# Reading an antibody interface with NrdH-redoxin, edit by edit

Target sequence, NrdH-redoxin: MTIYTSPSCTNCQALKAYLKNKGIDFKEIDVSIDQDAFSKVVIKTKKMELPIIEYKDKYLVGFNINEIEKLYE

Starting antibody Fv: VH: QVQLQQSGPELVKPGASVKISCKASGYTDILDSFSWVKQRPGEGPEWIGRIFPYFDYISSTGKFKDKATLTADKSSNTAYIHLSSLTSEDSAVYFCARGRLGKPLDYWGQGTTLTVSS VL: DIQMTQSPASLSASVGEAVTITCRLSENVYNYLAWYQQKQGKSPQLLVYRASNLAEGVPSRFSGSGSGTQFSLKINSLQPEDFGTYYCQHHPFLSMTFGGGTKLEIK

In silico complex, binder last:
């Protein structure tokens, strides 16, 4: 699981806390550092919002627990 | 090649409003933005804000929150800045500039001179 | 709020000399710093992006360097067309900030 975040993003902190509490391993891309990575996911999702979750070529925009849990089905 | 053409100079009275346009020619892309930059005589440029027309997404500085409204018309590749409640402090050259997400301002319009005079 | 300081504020130099202009920032901006040239009565023109990359058509006598909080623009062998004002710019994802400028005048 790869997540796209920024330091100033409140929902990004909530997502990280949720994933850590569930014991879900993730790779974090800070889009304030890697703006090219952000441009690529904005093209794929058609949304300029954070956080973004990438898992097995699927993308979720925003922090929604129900949608995250569907990724593991 | 991108070219930006701005509307002509404006002479207005204090308290009025004005709308400045910026038309882009050439290819545009979902990551393209229009930025607006204010420059008073003898001063450096000051970034007002930008619009990403594809996303209808606007970012701007708090200083201009109640002064400037950014809009765009995707069908005509034209961006607009609406300036309200004008004072002499708003007298400046206003530039539009194209940038892409994560990129600097690589194409600039010719500037529009706004003069607010009693 | 990021603080940006250009130095010097003004500089006099002769054709053929080399000059260096600096930009200091209050925060780490990695390599997201650009340099612009503005001649009187004209719009700014992009010279350098991402600290060290020359924009299309910019002469090789221009070079940018630096990272983090301190950046430099160097102009080797000044030409008559190089006189004007130079601005650094920090361009993060959501906002942009310009430096106060460096006026380069002929001696």
């Amino acid at each position: 699981m790869t997540i796209y975040t920024s330091p100033s993003c409140t929902n990004c902190q909530a997502l990280k806390a949720y994933l850590k509490n569930k014991g879900i391993d993730f790779k974090e891309i800070d889009v304030s550092i890697d703006q090219d990575a952000f441009s690529k996911v904005v093209i794929k999702t058609k949304k300029m919002e954070l956080p973004i979750i990438e898992y097995k070529d699927k993308y979720l925009v925003g922090f929604n627990i129900n949608e995250i849990e569907k990724l593991y089905e | 090649q991108v070219q930006l053409q701005q509307s002509g100079p404006e002479l207005v009275k204090p308290g009025a409003s004005v709308k400045i346009s910026c038309k882009a020619s050439g290819y545009t892309d979902i990551l393209d933005s229009f930025s607006w930059v204010k420059q008073r005589p003898g001063e450096g440029p000051e970034w007002i804000g930008r619009i990403f027309p594809y996303f209808d997404y606007i970012s701007s500085t708090g200083k201009f929150k109640d002064k400037a409204t950014l809009t765009a018309d995707k069908s005509s590749n034209t961006a607009y800045i609406h300036l309200s409640s004008l004072t002499s402090e708003d007298s400046a050259v206003y530039f539009c500039a194209r940038g892409r997400l994560g990129k600097p301002l690589d194409y600039w319009g010719q500037g529009t001179t706004l003069t607010v005079s009693s | 709020d990021i603080q940006m300081t250009q130095s010097p504020a003004s500089l006099s130099a002769s054709v053929g000399e080399a000059v260096t202009i600096t930009c200091r920032l209050s925060e780490n901006v990695y390599n997201y710093l650009a340099w612009y040239q503005q001649k009187q009565g004209k719009s700014p023109q992009l010279l350098v992006y991402r600290a060290s990359n020359l924009a299309e058509g910019v002469p090789s006598r221009f070079s940018g360097s630096g990272s983090g909080t301190q950046f430099s623009l160097k102009i080797n062998s000044l030409q008559p067309e190089d006189f004007g004002t130079y601005y650094c710019q920090h361009h993060p994802f959501l906002s942009m900030t310009f430096g106060g400028g460096t006026k380069l005048e002929i001696k």

The site combined a helical stretch of the target (Gln35, Asp36, Phe38, Ser39, Val42 and Ile43) with loop residues, including Ser6, Val31 to Asp34, Lys46 to Met48, and Leu50. Antibody residues carry H: for the heavy chain or L: for the light chain, while target residues have no prefix. Numbering is sequential along each chain.

All structures and binding effects described here come from prediction, and none was measured. Each trial was compared with the parent sequence, meaning the best design up to that point, which was initially the starting Fv.

## 1. H:G102L

H:G102L was disfavored by the calculation. H:Gly102, in CDR-H3, only grazed Gln35, and the leucine variant had no reliable pose from which to read contacts. A branched hydrocarbon may fit poorly beside the polar Gln35, Asp36 and Ser39. The parent sequence stayed unchanged.

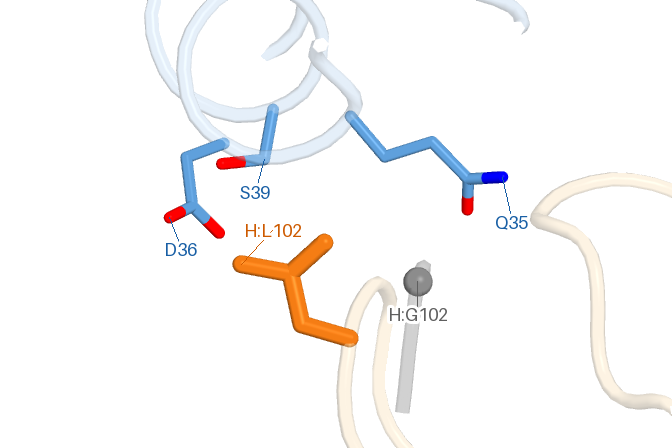
H:G102L is shown near Gln35, Asp36 and Ser39, with the old side chain gray, the new one orange and target residues blue, as in all the close-ups. Only one of the repeated predictions is pictured each time, with dashes for its possible hydrogen bonds; the discussion ignores those that don't recur across predictions.

## 2. H:L31Q/H:F55W/H:G102Q

The modelled interface deteriorated sharply with H:L31Q/H:F55W/H:G102Q, and the edits were dropped. H:Leu31 in CDR-H1 had rested against Ser39, Val42 and Ile43, while H:Phe55 in CDR-H2 lay against Val42, Lys46, Lys47 and Met48. The variant could not be placed with confidence. An amide on a largely nonpolar patch, a larger ring and added bulk near Gln35 were all possible causes.

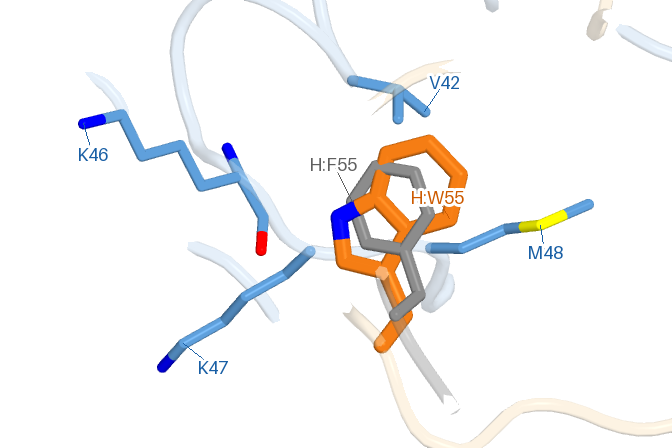
H:F55W is shown with Val42, Lys46, Lys47 and Met48.

## 3. H:L31W/L:Y32N/L:F93Q

H:L31W/L:Y32N/L:F93Q was predicted to diminish binding greatly and was discarded. Besides enlarging H:Leu31, it removed aromatic rings from the light chain. L:Tyr32 in CDR-L1 had hydrogen-bonded to the backbone of Ile33 and Gln35, and L:Phe93 in CDR-L3 had touched Phe38 and Met48. No dependable pose emerged, and this trial could not apportion the loss.

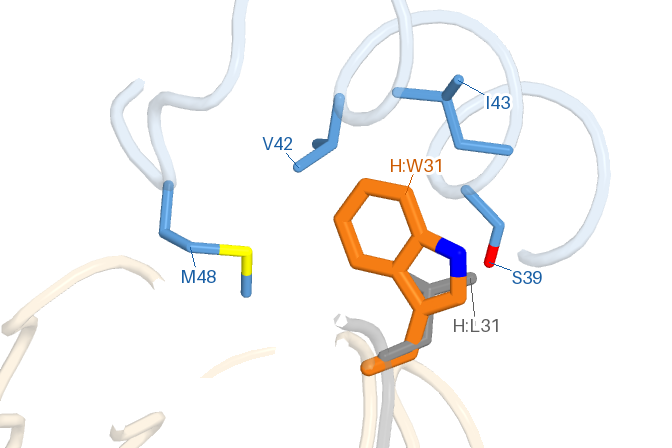
H:L31W is shown with Ser39, Val42, Ile43 and Met48.

## 4. H:L31W

On its own, H:L31W was strongly disfavored by the calculation, so leucine stayed. Tryptophan was thus enough to cause a large predicted loss without the light-chain edits of trial 3. Its pose was uncertain, but the broad, rigid indole probably could not occupy leucine's place against Ser39, Val42 and Ile43. A nonpolar patch can still limit side-chain size and shape.

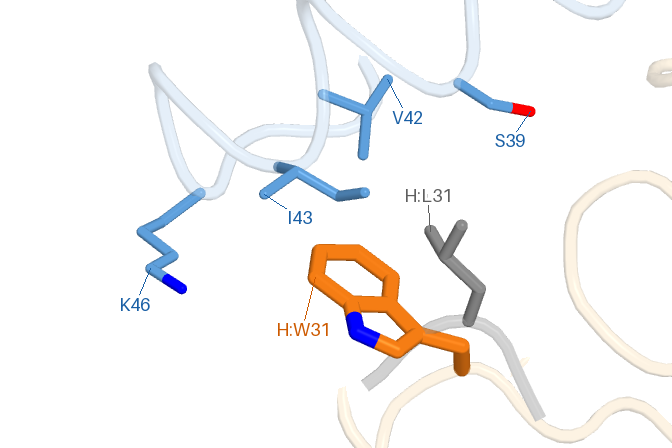
H:L31W is shown with Ser39, Val42, Ile43 and Lys46.

## 5. H:L101V

The modelled interaction got weaker with H:L101V, which was not kept. H:Leu101 reached from CDR-H3 to Phe38, Ser39 and Met48, whereas the variant lacked a trustworthy pose. Valine is also hydrophobic, but it is shorter and branches closer to the backbone, so it may have fallen short of that surface.

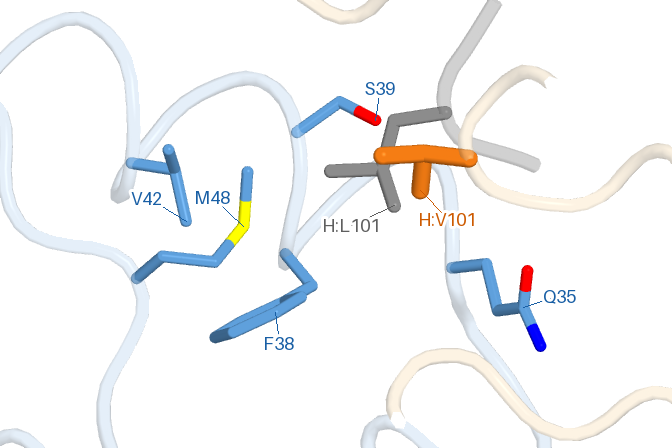
H:L101V is shown with Gln35, Phe38, Ser39, Val42 and Met48.

## 6. H:F55H

H:F55H was predicted to diminish binding, and phenylalanine was retained. Its ring had lain against Val42, Met48, Lys46 and Lys47; lysines offer a good deal of hydrocarbon surface despite their charged tips. The histidine variant's placement was unresolved, but a smaller, more polar ring plausibly covered this patch less well.

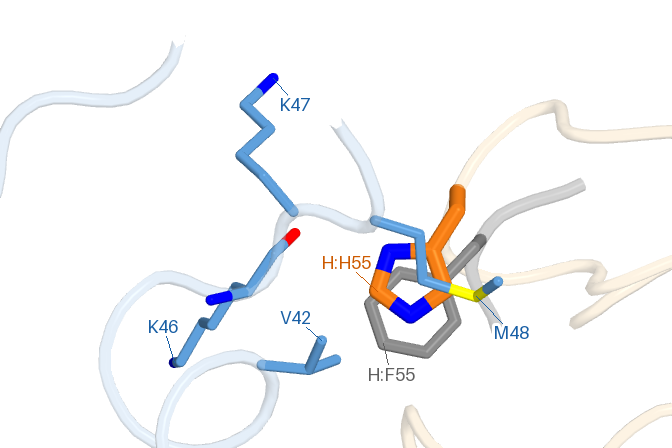
H:F55H is shown with Val42, Lys46, Lys47 and Met48.

## 7. H:L31M/H:Y54W/L:F93V

The calculation disfavored H:L31M/H:Y54W/L:F93V, leaving the parent sequence in place. The edits put a flexible chain where H:Leu31 met the helix, enlarged the CDR-H2 ring that touched Lys46, and shortened the side chain facing Phe38 and Met48. All the replacements were hydrophobic, which suggests that shape mattered. No firm pose was obtained, and no single edit could be blamed.

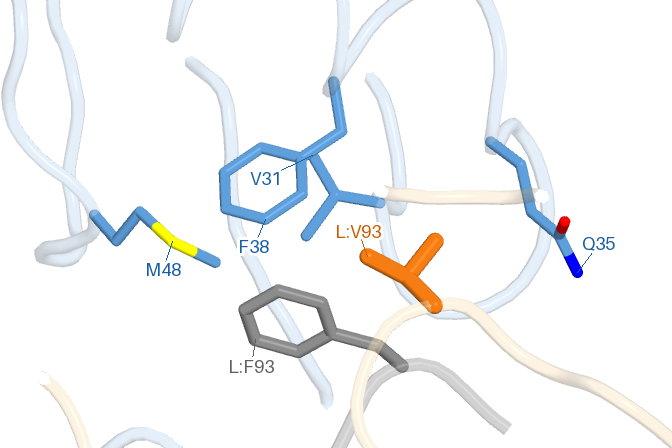
L:F93V is shown with Val31, Gln35, Phe38 and Met48.

## 8. L:R50P

L:R50P left predicted binding about the same and was not adopted. L:Arg50 in CDR-L2 had formed a salt bridge with Asp36, while proline made no lasting contact with the target. Elsewhere, L:Phe93 gained contact with Leu50 and H:Ile30 lost contact with Ile43. The salt bridge appeared dispensable, perhaps because water competes well for charged groups, or because the other shifts compensated.

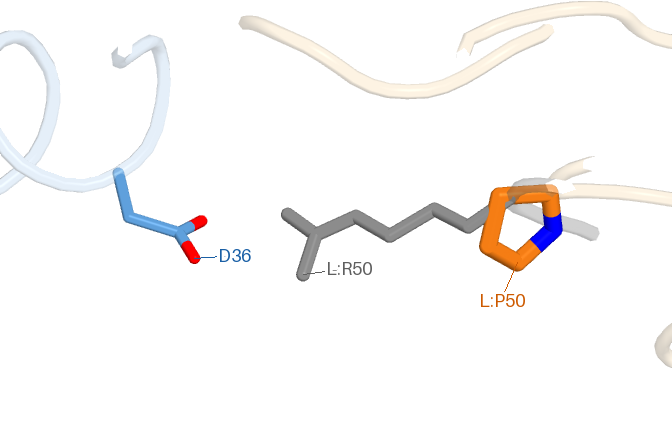
L:R50P is shown with Asp36.

## 9. H:L31V/H:F55Y/H:L101M

With H:L31V/H:F55Y/H:L101M, the modelled interaction became much weaker, and the set was rejected. Each substitution looked conservative, yet together they reshaped the side chains covering Phe38, Ser39, Val42, Ile43 and Met48. The variant had no convincing pose. A shorter branch, an added hydroxyl or a more flexible chain could each have disturbed the fit.

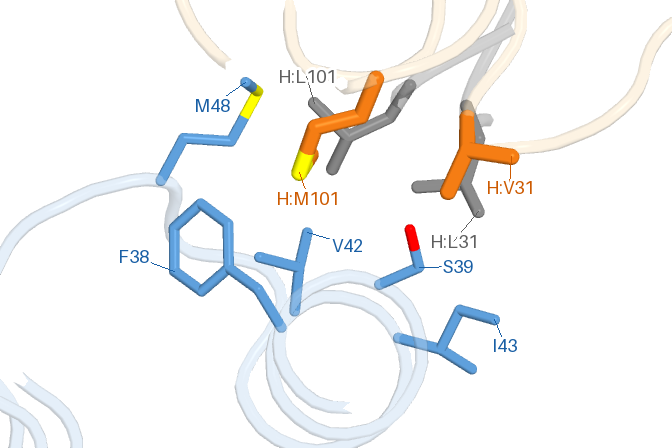
H:L101M and H:L31V are shown with Phe38, Ser39, Val42, Ile43 and Met48.

## 10. L:Y32D

L:Y32D made the modelled interface deteriorate severely, so tyrosine remained. L:Tyr32 had both leaned on Gln35 and hydrogen-bonded to the backbone of Ile33 and Gln35. Although the variant's pose was unreliable, aspartate plainly lacks the ring and its reach. It also ordinarily cannot donate a hydrogen bond, and its charge may have been unwelcome near Asp34.

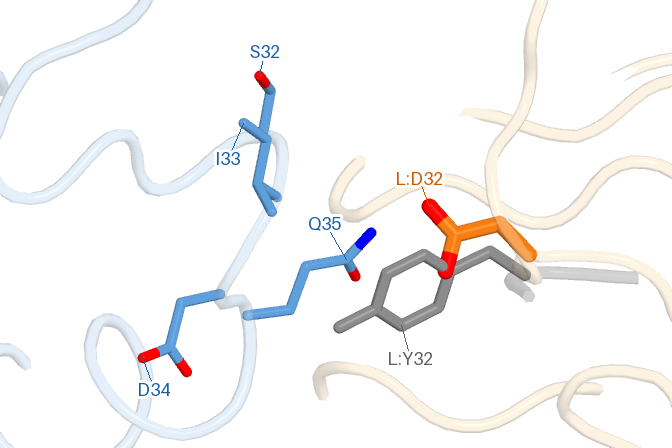
L:Y32D, laid onto the earlier design's pose, is shown with Ser32, Ile33, Asp34 and Gln35.

## 11. H:I30V/H:L31S/H:Y54W

Predicted binding diminished with H:I30V/H:L31S/H:Y54W, and these edits were set aside. H:Ile30 had touched Ile43, next to H:Leu31 on the helix. Shrinking both may have uncovered nonpolar surface, although tryptophan in place of the tyrosine at Lys46 could also have contributed. The pose was too uncertain to distinguish these explanations.

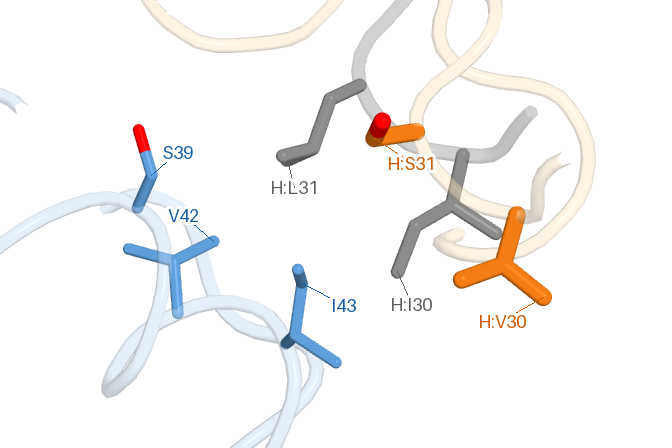
H:L31S and H:I30V are shown with Ser39, Val42 and Ile43.

## 12. H:G102S/L:P92N/L:F93Y

The modelled interface improved with H:G102S/L:P92N/L:F93Y, which became the parent sequence. Where glycine had only grazed Gln35, H:Ser102 rested against it and hydrogen-bonded to Ser39. L:Tyr93 kept the Phe38 contact, gave up Met48, and met Ser6, Val31 and Leu50, with a hydrogen bond to Ser6. L:Asn92, like the proline before it, only brushed Gln35.

Elsewhere, the backbone of L:His91 gained a hydrogen bond to Gln35, and H:Ile30 lost its Ile43 contact. Well-placed hydroxyls offer a reasonable explanation, and serine's small size could explain why it fitted where leucine apparently had not. No edit was tested alone, however, so the credit belonged to the set.

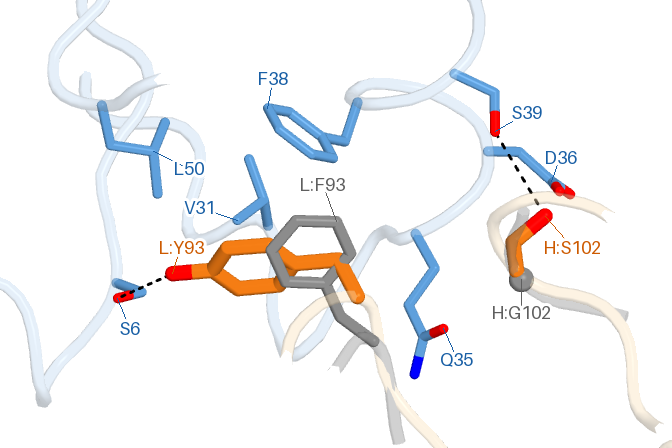
L:F93Y and H:G102S are shown with Ser6, Val31, Gln35, Asp36, Phe38, Ser39 and Leu50.

## 13. H:R100L

H:R100L was predicted to boost binding and was carried forward. Neither arginine nor leucine at this CDR-H3 position made a persistent contact with the target, so the contacts did not explain the gain. An indirect effect on the loop bearing H:Leu101 and H:Ser102 was one possibility.

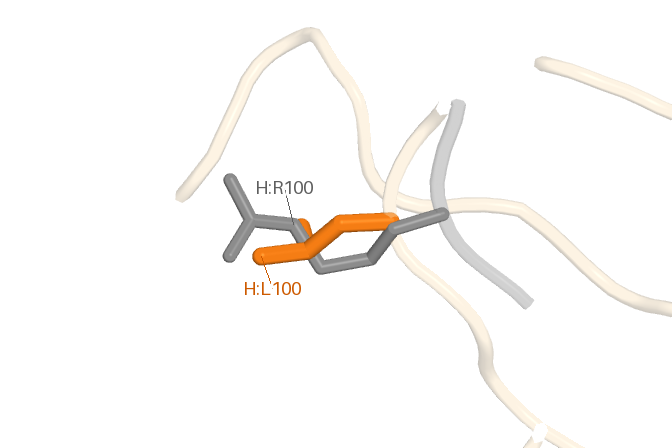
H:R100L is shown with no target residue close enough to be drawn.

## 14. H:L101E

The calculation heavily disfavored H:L101E, and leucine was kept. In this parent sequence, H:Leu101 touched Phe38 and Val42, and its backbone hydrogen-bonded to Ser39. The glutamate variant found no credible pose. Stripping water from a carboxylate to place it against nonpolar residues is costly, so together with trial 5, this suggested a need for both hydrophobicity and adequate reach.

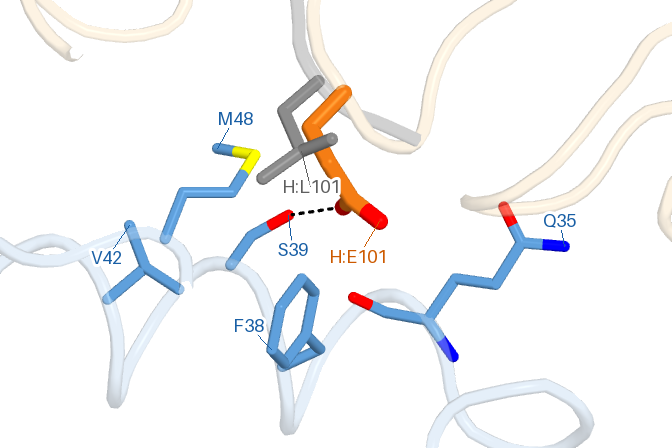
H:L101E is shown with Gln35, Phe38, Ser39, Val42 and Met48.

## 15. H:I30P

The modelled interaction got stronger with H:I30P, which joined the parent sequence. Proline touched Ile43, as isoleucine did in this comparison, although that contact had come and gone in earlier models. With no new partner, the contacts left the gain unexplained. Proline restricts the backbone and may have steadied CDR-H1 while still offering a nonpolar surface.

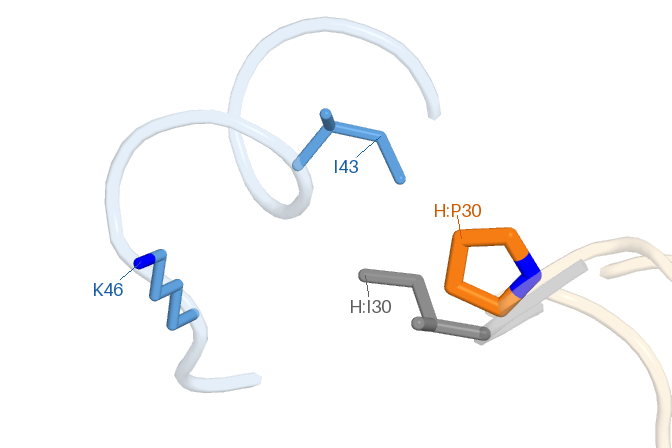
H:I30P is shown with Ile43 and Lys46.

## 16. L:Y32N

L:Y32N weakened the modelled interaction and was not retained. Asparagine hydrogen-bonded to Gln35 and the backbone of Ser32, replacing tyrosine's bonds to the backbone of Ile33 and Gln35. The ring's packing against Gln35 disappeared, as did the hydrogen bond from H:Ser102 to Ser39. As with aspartate in trial 10, a short polar side chain seemed unable to replace tyrosine's combination of reach and surface.

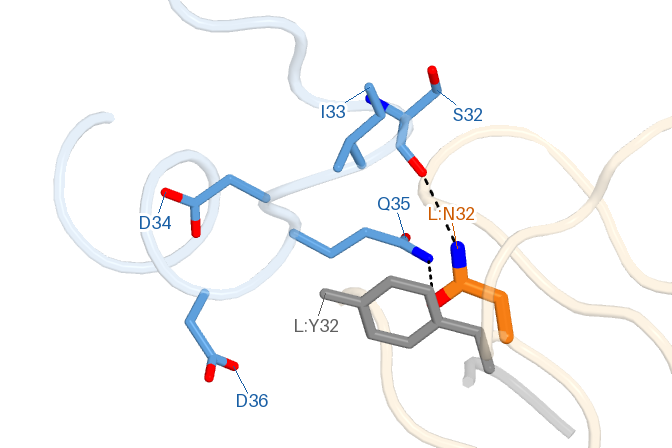
L:Y32N is shown with Ser32, Ile33, Asp34, Gln35 and Asp36.

## 17. H:Y57K

The calculation was essentially indifferent to H:Y57K, and the parent sequence stood. H:Tyr57 in CDR-H2 touched Met48, and lysine did too, presumably through its hydrocarbon stem. This contact did not appear to need an aromatic ring.

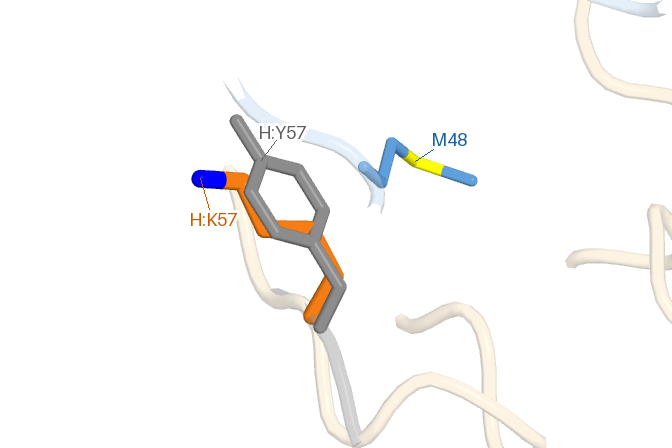
H:Y57K is shown with Met48.

## 18. H:Y57D

Predicted binding held about level with H:Y57D, so tyrosine stayed. Aspartate also touched Met48, and H:Ser102 gained a hydrogen bond to Asp36 without any clear overall benefit. Tolerance of either charge suggested that position H:57 lay at a forgiving, probably water-exposed edge of the interface.

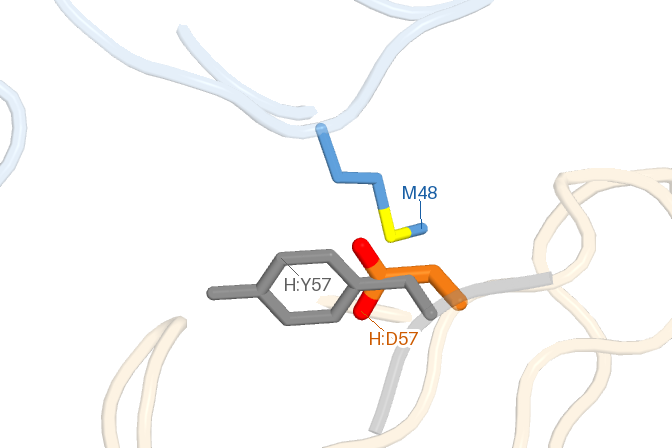
H:Y57D is shown with Met48.

## The final design

The best design came from trial 15 and carried H:I30P/H:R100L/H:G102S/L:P92N/L:F93Y. The calculation favored it by a wide margin over the starting Fv, although confidence in its predicted interface was only moderate.

Final antibody Fv: VH: QVQLQQSGPELVKPGASVKISCKASGYTDPLDSFSWVKQRPGEGPEWIGRIFPYFDYISSTGKFKDKATLTADKSSNTAYIHLSSLTSEDSAVYFCARGLLSKPLDYWGQGTTLTVSS VL: DIQMTQSPASLSASVGEAVTITCRLSENVYNYLAWYQQKQGKSPQLLVYRASNLAEGVPSRFSGSGSGTQFSLKINSLQPEDFGTYYCQHHNYLSMTFGGGTKLEIK

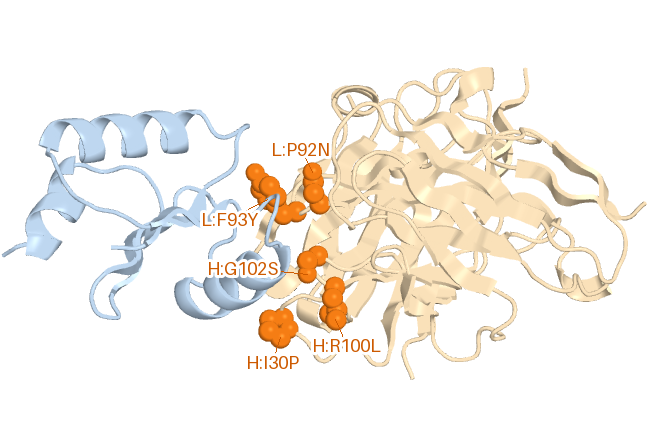
The whole final complex is shown with the target pale blue, the binder pale orange and the side chains that differ from the start as orange spheres.

## What this target wants from a binder

The predictions favored closely fitted nonpolar side chains over Phe38, Val42, Ile43 and Met48, supplied by leucine at H:31 and H:101 and phenylalanine at H:55. Near the Ile33 to Gln35 backbone, they favored tyrosine at L:32, which combined packing with hydrogen bonding.

Around these positions, the calculation preferred serine at H:102, facing Gln35 and Ser39, and tyrosine at L:93, reaching Ser6, Val31, Phe38 and Leu50. These were supported only as a set with asparagine at L:92. Proline at H:30 and leucine at H:100 were each favored individually, possibly through loop conformation. Position H:57 tolerated either charge, and the salt bridge from L:50 to Asp36 appeared optional.

The predictions argued against excess bulk at H:31 or H:102, a shortened or acidic side chain at H:101, histidine at H:55, and short polar replacements for the tyrosine at L:32.